# Designing a helical minibinder against ribosomal protein uL24

This site on bacterial large ribosomal subunit protein uL24 posed a mixed chemical problem. Flexible, positively charged lysines and arginines lay among exposed backbone groups and scattered nonpolar side chains, and a 74-residue minibinder had to accommodate them together.

Target sequence: MRVKMHVKKGDTVLVASGKYKGRVGKVKEVLPKKYAVIVEGVNIVKKAVRVSPKYPQGGFIEKEAPLHASKVRPICPACGKPTRVRKKFLENGKKIRVCAKCGGALDTEE

Starting binder: GPEDEELEDRIDDALNDFAWDFAEAESEREKERLRRRYRRRIKRLLMEMGGMSDEEADRMAFRLIRMVVPMVEQ

Predicted structure:
């Protein structure tokens, strides 16, 4: 049995604990196997790279490193607050994420 | 179907709530209380909605808790 995280790529999240507490950013990538996310502009590290076709001069690149998902909280687009996520099945059978505080949709698909 | 997906969603919701509460905990005593509380909640879901035996549900709940917030303090 695997754990499915409540955050998705594109969500705006608040970093609620740890070194980057208070930062807000968009989720660039979700890493379910590590229970982690990559948040745009957060946890940037320098990574040494060897000479290769992708990095023909080698050197260092700056890249967001994974942040444990327990440290982030999605921000509800309707009420603007960090929120726990719940699931709701629509009448057409589709599942959406909803804000636990206000009930607003976190999945805003048109 | 939707009933199977509902169990998985409730387990996932509980685990993500556990991760949230665990991140806010300020003492090892509170962290331990949270582990026990959520282990019982997940065990109950696995038994009542998942049809697992008491022993199977408890072992699975323990594994799920450890997967989400591993006890690595080194």
């Amino acid at each position: 049995m695997r754990v499915k995280m409540h955050v998705k790529k594109g969500d705006t999240v608040l970093v609620a604990s740890g070194k980057y507490k208070g930062r807000v950013g968009k989720v660039k990538e979700v890493l379910p196997k590590k229970y982690a996310v990559i948040v745009e502009g957060v946890n940037i590290v320098k990574k040494a790279v060897r000479v290769s076709p992708k990095y023909p001069q080698g050197g260092f690149i700056e890249k967001e490193a994974p942040l444990h998902a327990s440290k982030v909280r999605p921000i509800c687009p309707a009420c603007g607050k960090p929120t726990r996520v719940r699931k709701k099945f629509l009448e057409n059978g589709k599942k959406i994420r909803v804000c636990a505080k206000c009930g607003g949709a976190l999945d805003t698909e048109e | 179907g939707p009933e199977d997906e509902e169990l998985e969603d409730r387990i996932d919701d509980a685990l993500n709530d556990f991760a949230w509460d665990f991140a806010e905990a300020e003492s090892e005593r509170e962290k331990e209380r949270l582990r026990r509380r959520y282990r019982r909640r997940i065990k109950r879901l696995l038994m009542e909605m998942g049809g697992m035996s008491d022993e199977e549900a408890d072992r699975m709940a323990f594994r799920l808790i450890r997967m989400v917030v591993p006890m690595v303090e080194q």

All structures and binding effects were predicted computationally, and none was measured. A script chose the swaps, making each variant from the best design so far, the incumbent.

## Helix 1 and the central arginines

D12L+W20S+L46M was expected to leave binding about as it was. In the binder's helix 1, Leu12 kept Asp12's contact with target Lys4 and added Met1. Binder Trp20 had lain across target Arg73, Pro82, Thr83 and Arg84, whereas the small Ser20 only grazed the surface. Position 46, in helix 2, had no stable contact either way. Giving up so much packing had no net cost in this combination, but the starting design stayed.

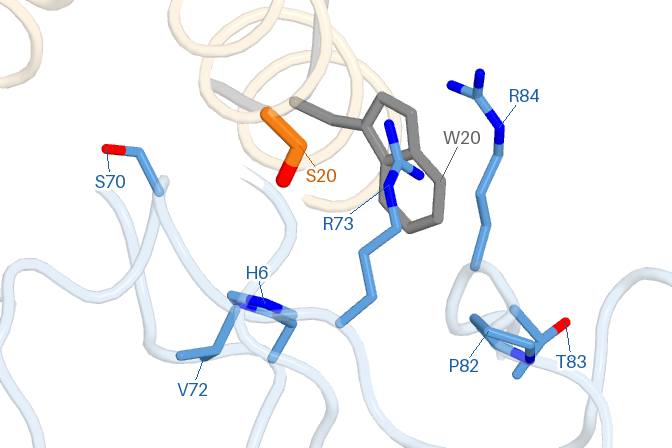
W20S is shown near target Arg73, Pro82, Thr83 and Arg84, with the old side chain gray, the new one orange and target residues blue. The close-ups each come from a single predicted structure, whose polar contacts are dashed; a bond that most other predictions lack is treated as absent in the text.

The L15M+N16G+D17Y form was predicted to grip the target far less tightly and was dropped. In the incumbent, binder Leu15 rested on target Val3, binder Asn16 hydrogen-bonded to target His6, Tyr35 and the Lys4 backbone, and binder Asp17 paired with target Arg84 and Arg86. The variant could not be placed reliably. Losing the amide, losing the charge or loosening the helix with glycine could each have contributed.

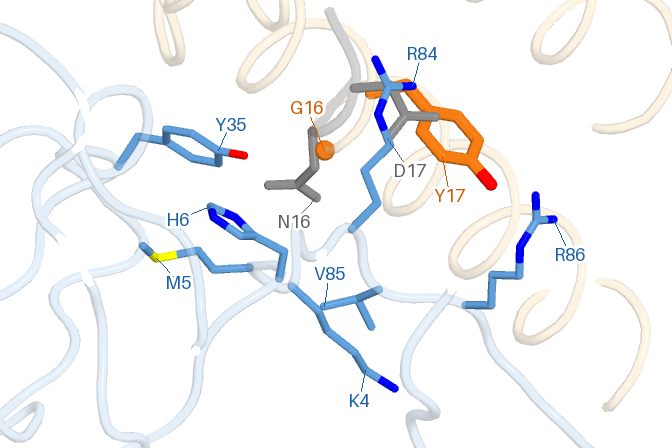
D17Y and N16G are shown with target Lys4, His6, Tyr35, Arg84 and Arg86.

For this binder, W20L helped predicted binding greatly, and the variant became the incumbent. Leu20 kept the packing on target Arg73 but gave up Pro82, Thr83 and Arg84. Fewer contacts do not explain a gain, though a compact aliphatic group may have fitted against the arginine's hydrocarbon stem more easily than a rigid indole.

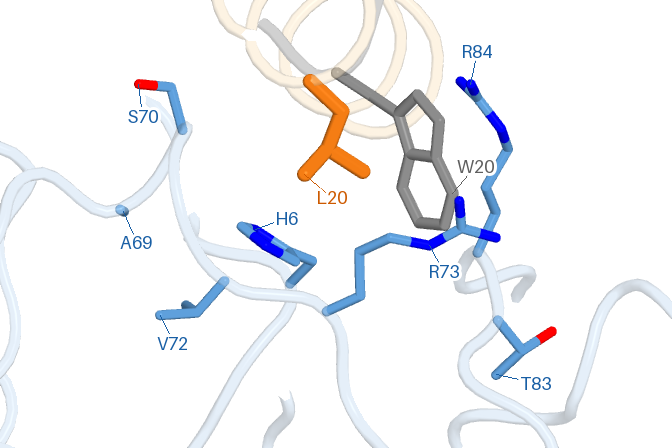
W20L is shown with target Ser70, Arg73, Thr83 and Arg84.

## The target's N-terminal loop and the flanks

The computed outcome for D12Q, compared with the new incumbent, was a wash. Binder Asp12 already hydrogen-bonded to the backbone of target Lys4. The longer glutamine, both a donor and an acceptor, also reached the target's Arg2 backbone and Val3. Helix 3 of the binder lost its packing on target Met1, perhaps offsetting this, and the swap was set aside.

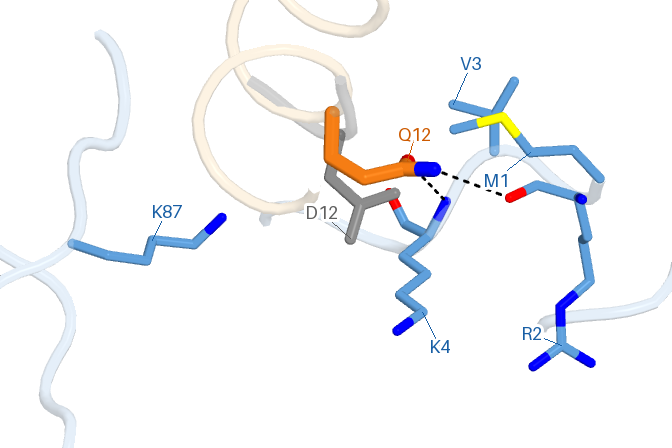
D12Q is shown with target Arg2, Val3 and Lys4.

E5A+A23I+M60Y was expected to weaken binding and was rejected. Early in helix 1, Ala5 lost the glutamate's salt bridge to target Lys95 and its packing on Phe89. Farther along, binder Ile23 touched target Ser17 as well as Ser70, while Tyr60 in helix 3 kept the contact with target Met1. Either the lost charge pair or added bulk beside the serines could have been responsible.

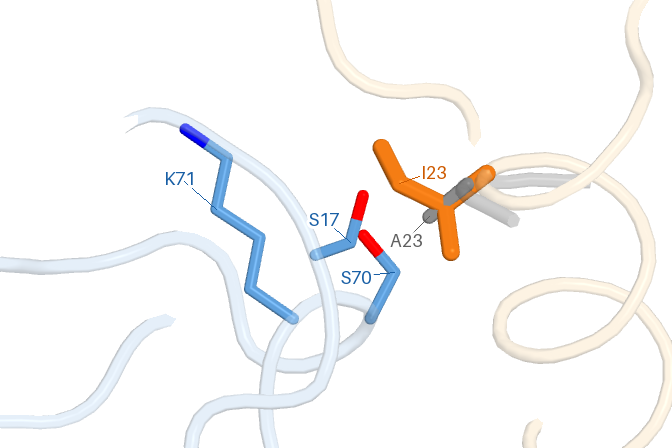
A23I is shown with target Ser17, Ser70 and Lys71.

The P2L+D12Q+E32R form was modelled as gripping about as tightly as the incumbent, which stayed. Binder Leu2 reached target Phe89, where proline had made no lasting contact, and binder Gln12 again bonded to the target's Arg2 and Lys4 backbone. Position 32 in helix 2 remained outside the interface. The added contacts brought no net benefit.

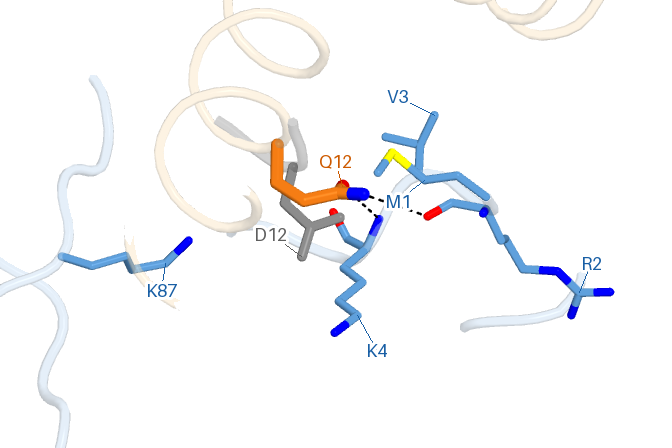
D12Q is shown beside target Met1, Arg2, Val3 and Lys4.

L64Y was binding-neutral in the prediction and was not kept. Tyrosine at this helix 3 position lay against target Met1 as leucine had. Neighbouring contacts were traded, with binder Met71 gaining target Tyr35 and binder Val68 losing target Val3.

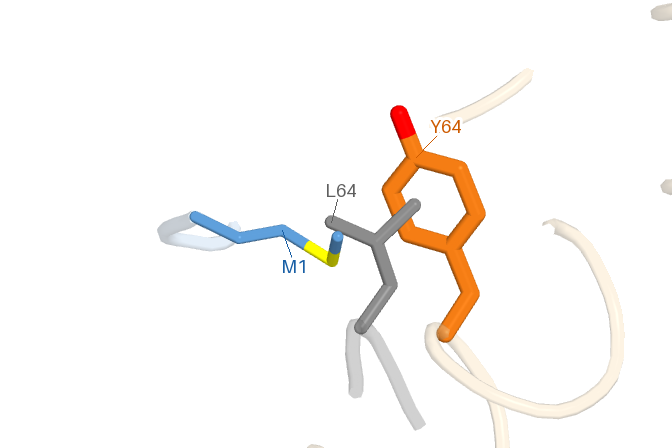
L64Y is shown with target Met1.

## Helix 1 along the basic strands

The predicted outcome for L15H+D17K+R63G, set against the incumbent, was a large loss. No dependable bound arrangement emerged, and the variant was discarded. Histidine put a polar ring where binder Leu15 had covered target Val3, and lysine put a positive charge where binder Asp17 had paired with target Arg84 and Arg86. Repulsion was a plausible cause, but was not isolated. Binder Arg63 had no regular partner, though glycine there could have destabilized helix 3.

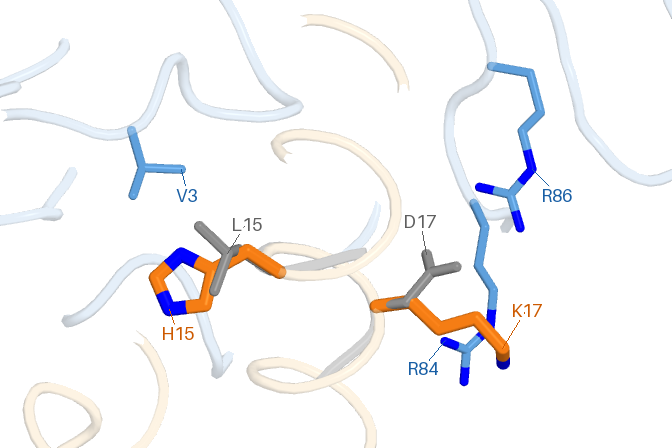
L15H and D17K are laid onto the earlier design's pose beside target Val3, Arg84 and Arg86.

E6I+D12Q+D13E was expected to improve binding, and all three swaps joined Leu20 in the incumbent. Binder Ile6 just brushed target Phe89, which Glu6 had not engaged, and binder Gln12 bonded to the target's Arg2 and Lys4 backbone. Binder Glu13, a methylene longer than aspartate, stayed against target Arg86 and exchanged a salt bridge with Lys87 for a hydrogen bond to its backbone. Since D12Q alone had been neutral, the gain probably required at least one of its companions.

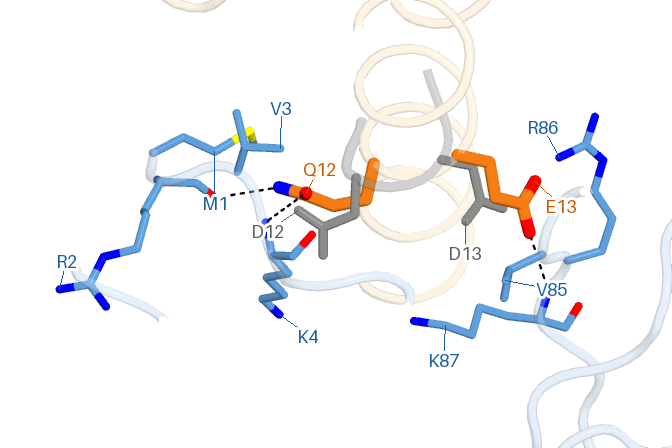
D12Q and D13E are shown with target Arg2, Lys4, Arg86 and Lys87.

The L20W form was predicted to hold the target far less tightly, so leucine stayed. Binder Leu20 had rested on target Ser70 and Arg73. Tryptophan left Ser70 and spread onto Thr83 and Arg84, while binder Met71 lost target Val3 and Tyr35. This reversal supported the preference for leucine in a second background and suggested that the large ring altered how the binder sat.

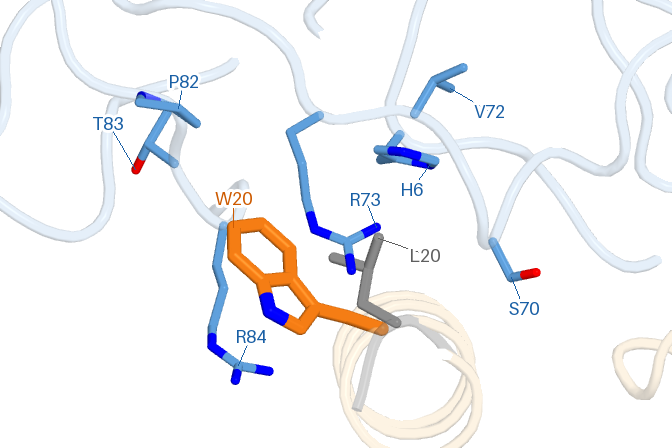
L20W is shown with target Ser70, Arg73, Thr83 and Arg84.

## The binder's N-terminus and helices 2 and 3

For this binder, P2L was computed to be binding-neutral and was not adopted. Leucine again added packing on target Phe89, while binder Leu64 lost target Met1. A contact so near the chain end, where helices often fray, may have been worth little.

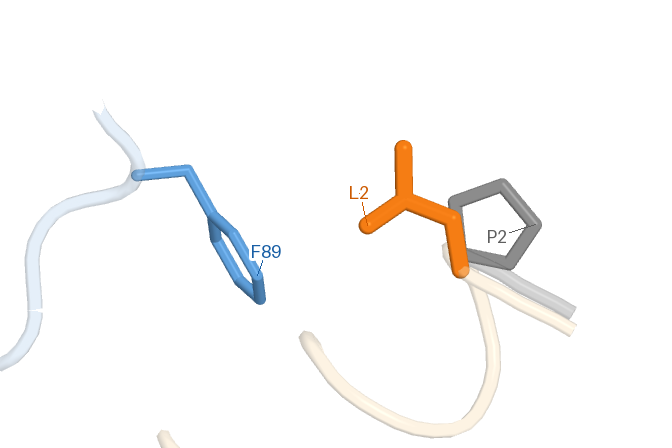
P2L is shown with target Phe89.

Against the incumbent, the modelled outcome for E32R was a wash. Neither side chain at this helix 2 position engaged the target consistently, which probably explained why a charge reversal was tolerated. Binder Glu32 stayed.

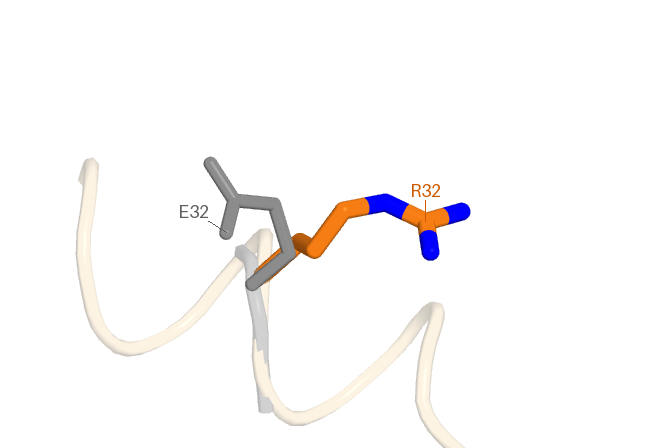
E32R is shown with no target residue close enough to be drawn.

L64R was expected to leave binding essentially unchanged, and leucine was retained. Arginine gave up the packing on target Met1, and the salt bridge between binder Glu8 and target Lys4 also disappeared. Neither contact appeared essential.

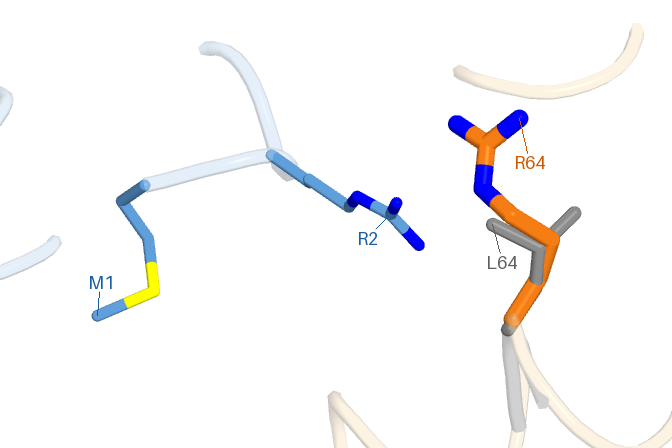
L64R is shown with target Met1 and Arg2.

## Around target Ser70 and the ends of helix 1

The A23S form was predicted to grip about as tightly and was not carried forward. Serine kept alanine's contact with target Ser70 and added a hydrogen bond to target Ser17. That bond may only have repaid the cost of taking water away from the hydroxyl.

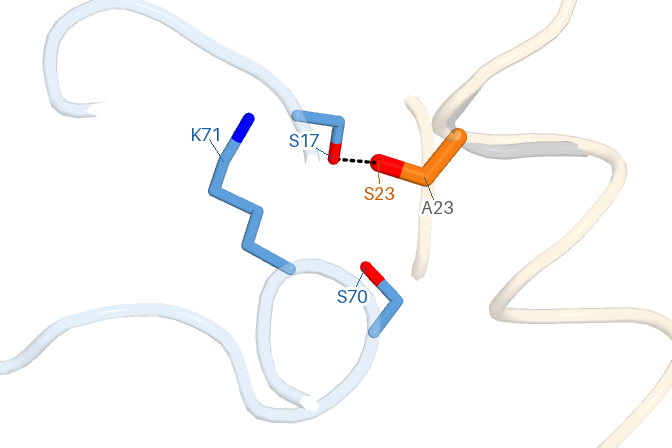
A23S is shown with target Ser17, Ser70 and Lys71.

L20I was neutral for predicted binding, leaving the incumbent in place. Isoleucine met target Ser70 and Arg73 just as leucine had, suggesting that moderate size and aliphatic character mattered more than where the side chain branched.

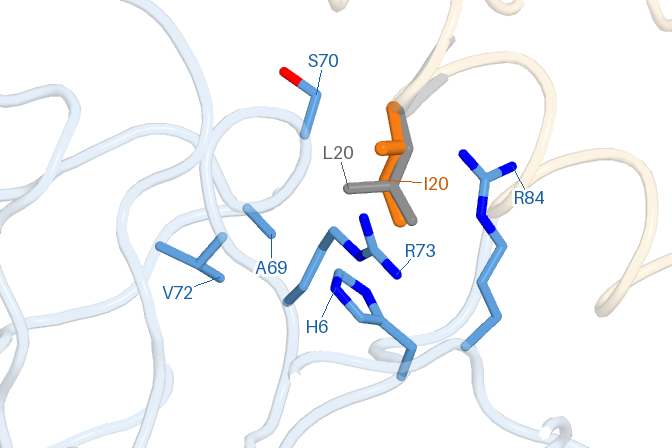
L20I is shown with target Ser70, Val72 and Arg73.

The computed outcome for E8V+L15F+A23E, relative to the incumbent, was a loss. Binder Val8 could not keep the salt bridge to target Lys4. Binder Phe15 reached target Tyr35 as well as Val3, and binder Glu23 added a hydrogen bond to target Ser70 and a salt bridge to Lys71. However, binder Gln12 lost its bond to the target's Lys4 backbone. The larger side chains may have displaced helix 1, though no single swap could be blamed, and none was kept.

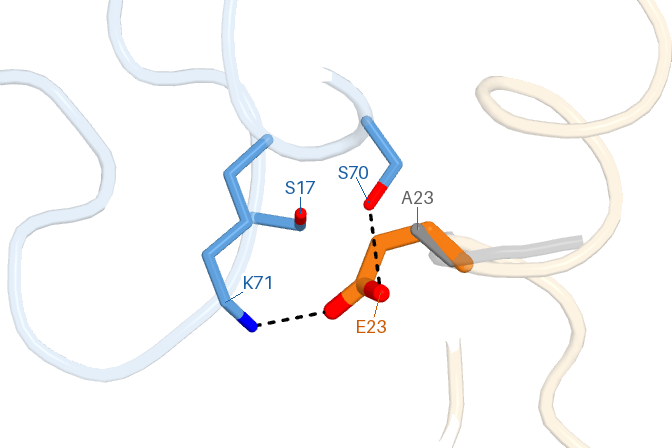
A23E is shown with target Ser17, Ser70 and Lys71.

P2L+D4L+F22L was expected to leave binding much as it was, and the incumbent stood. Binder Leu2 found target Phe89 again, while binder positions 4 and 22 had no persistent contact before or after. Binder Asp17 lost its polar bonds to target Arg84 but kept Arg86, so part of that network seemed dispensable.

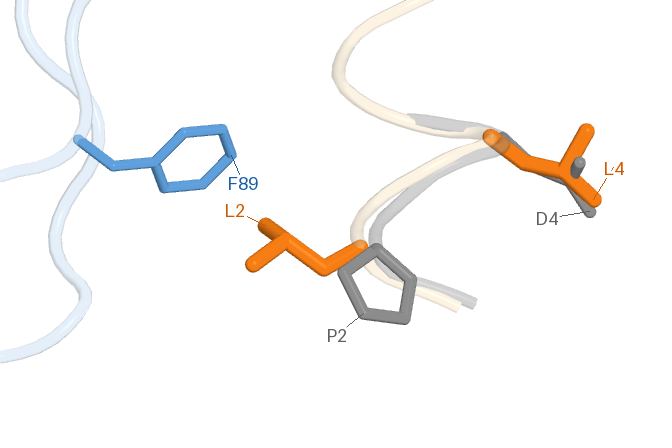
P2L and D4L are shown with target Phe89.

For this binder, A23L hindered predicted binding and was rejected. Leucine touched target Lys71 in addition to alanine's partner, Ser70, but the backbone hydrogen bond between binder Asp17 and target Arg84 was lost. With serine tolerated here, this single swap suggested that a bulky residue kept the helix from settling closely.

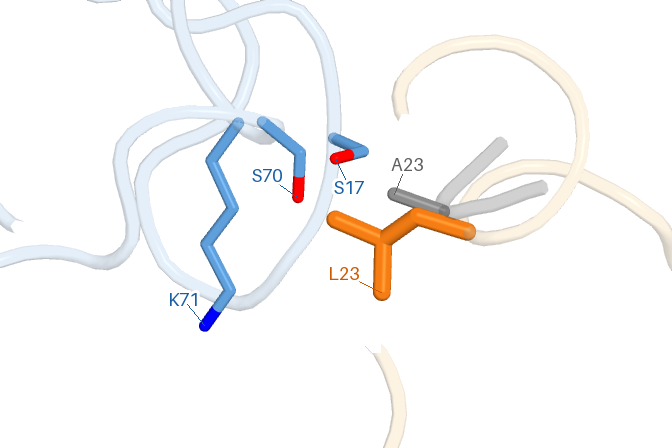
A23L is shown with target Ser17, Ser70 and Lys71.

## The whole interface

The best design carried E6I+D12Q+D13E+W20L. It was predicted to bind far better than the start, with a confidently modelled interface.

Final binder: GPEDEILEDRIQEALNDFALDFAEAESEREKERLRRRYRRRIKRLLMEMGGMSDEEADRMAFRLIRMVVPMVEQ

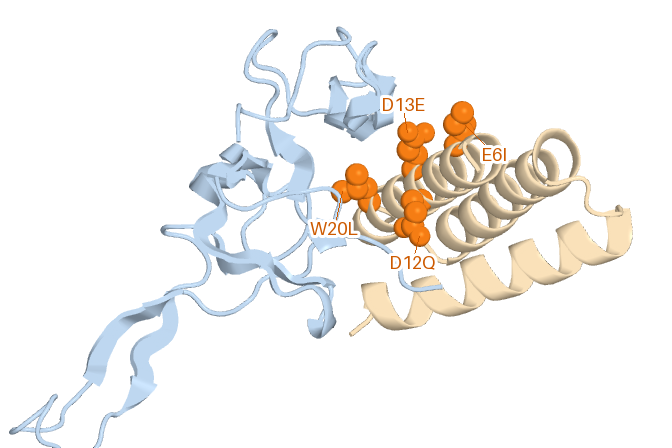
The final complex is shown with the target pale blue, the binder pale orange and side chains that differ from the start as orange spheres.

The predictions favored an interface carried mainly by helix 1. The clearest preferences were a medium aliphatic residue, leucine or isoleucine, at binder position 20 against target Ser70 and Arg73, and a small one, alanine or serine, at position 23.

In the favored design, binder Glu5, Asp9, Glu13, Asp17 and Asp21 faced the target's basic Arg84, Arg86, Lys87 and Lys95. The amides of binder Gln12 and Asn16 bonded to the target's N-terminal backbone, and binder Leu15 and Met71 covered target Val3. Support for these choices came from contacts and combined swaps, so their individual importance remained uncertain.

The predictions argued against tryptophan at binder position 20, bulk at 23, and replacing Leu15 and Asp17 together. Swaps at positions 2, 32 and 64 made little difference, and extra contacts alone were a poor guide to predicted binding.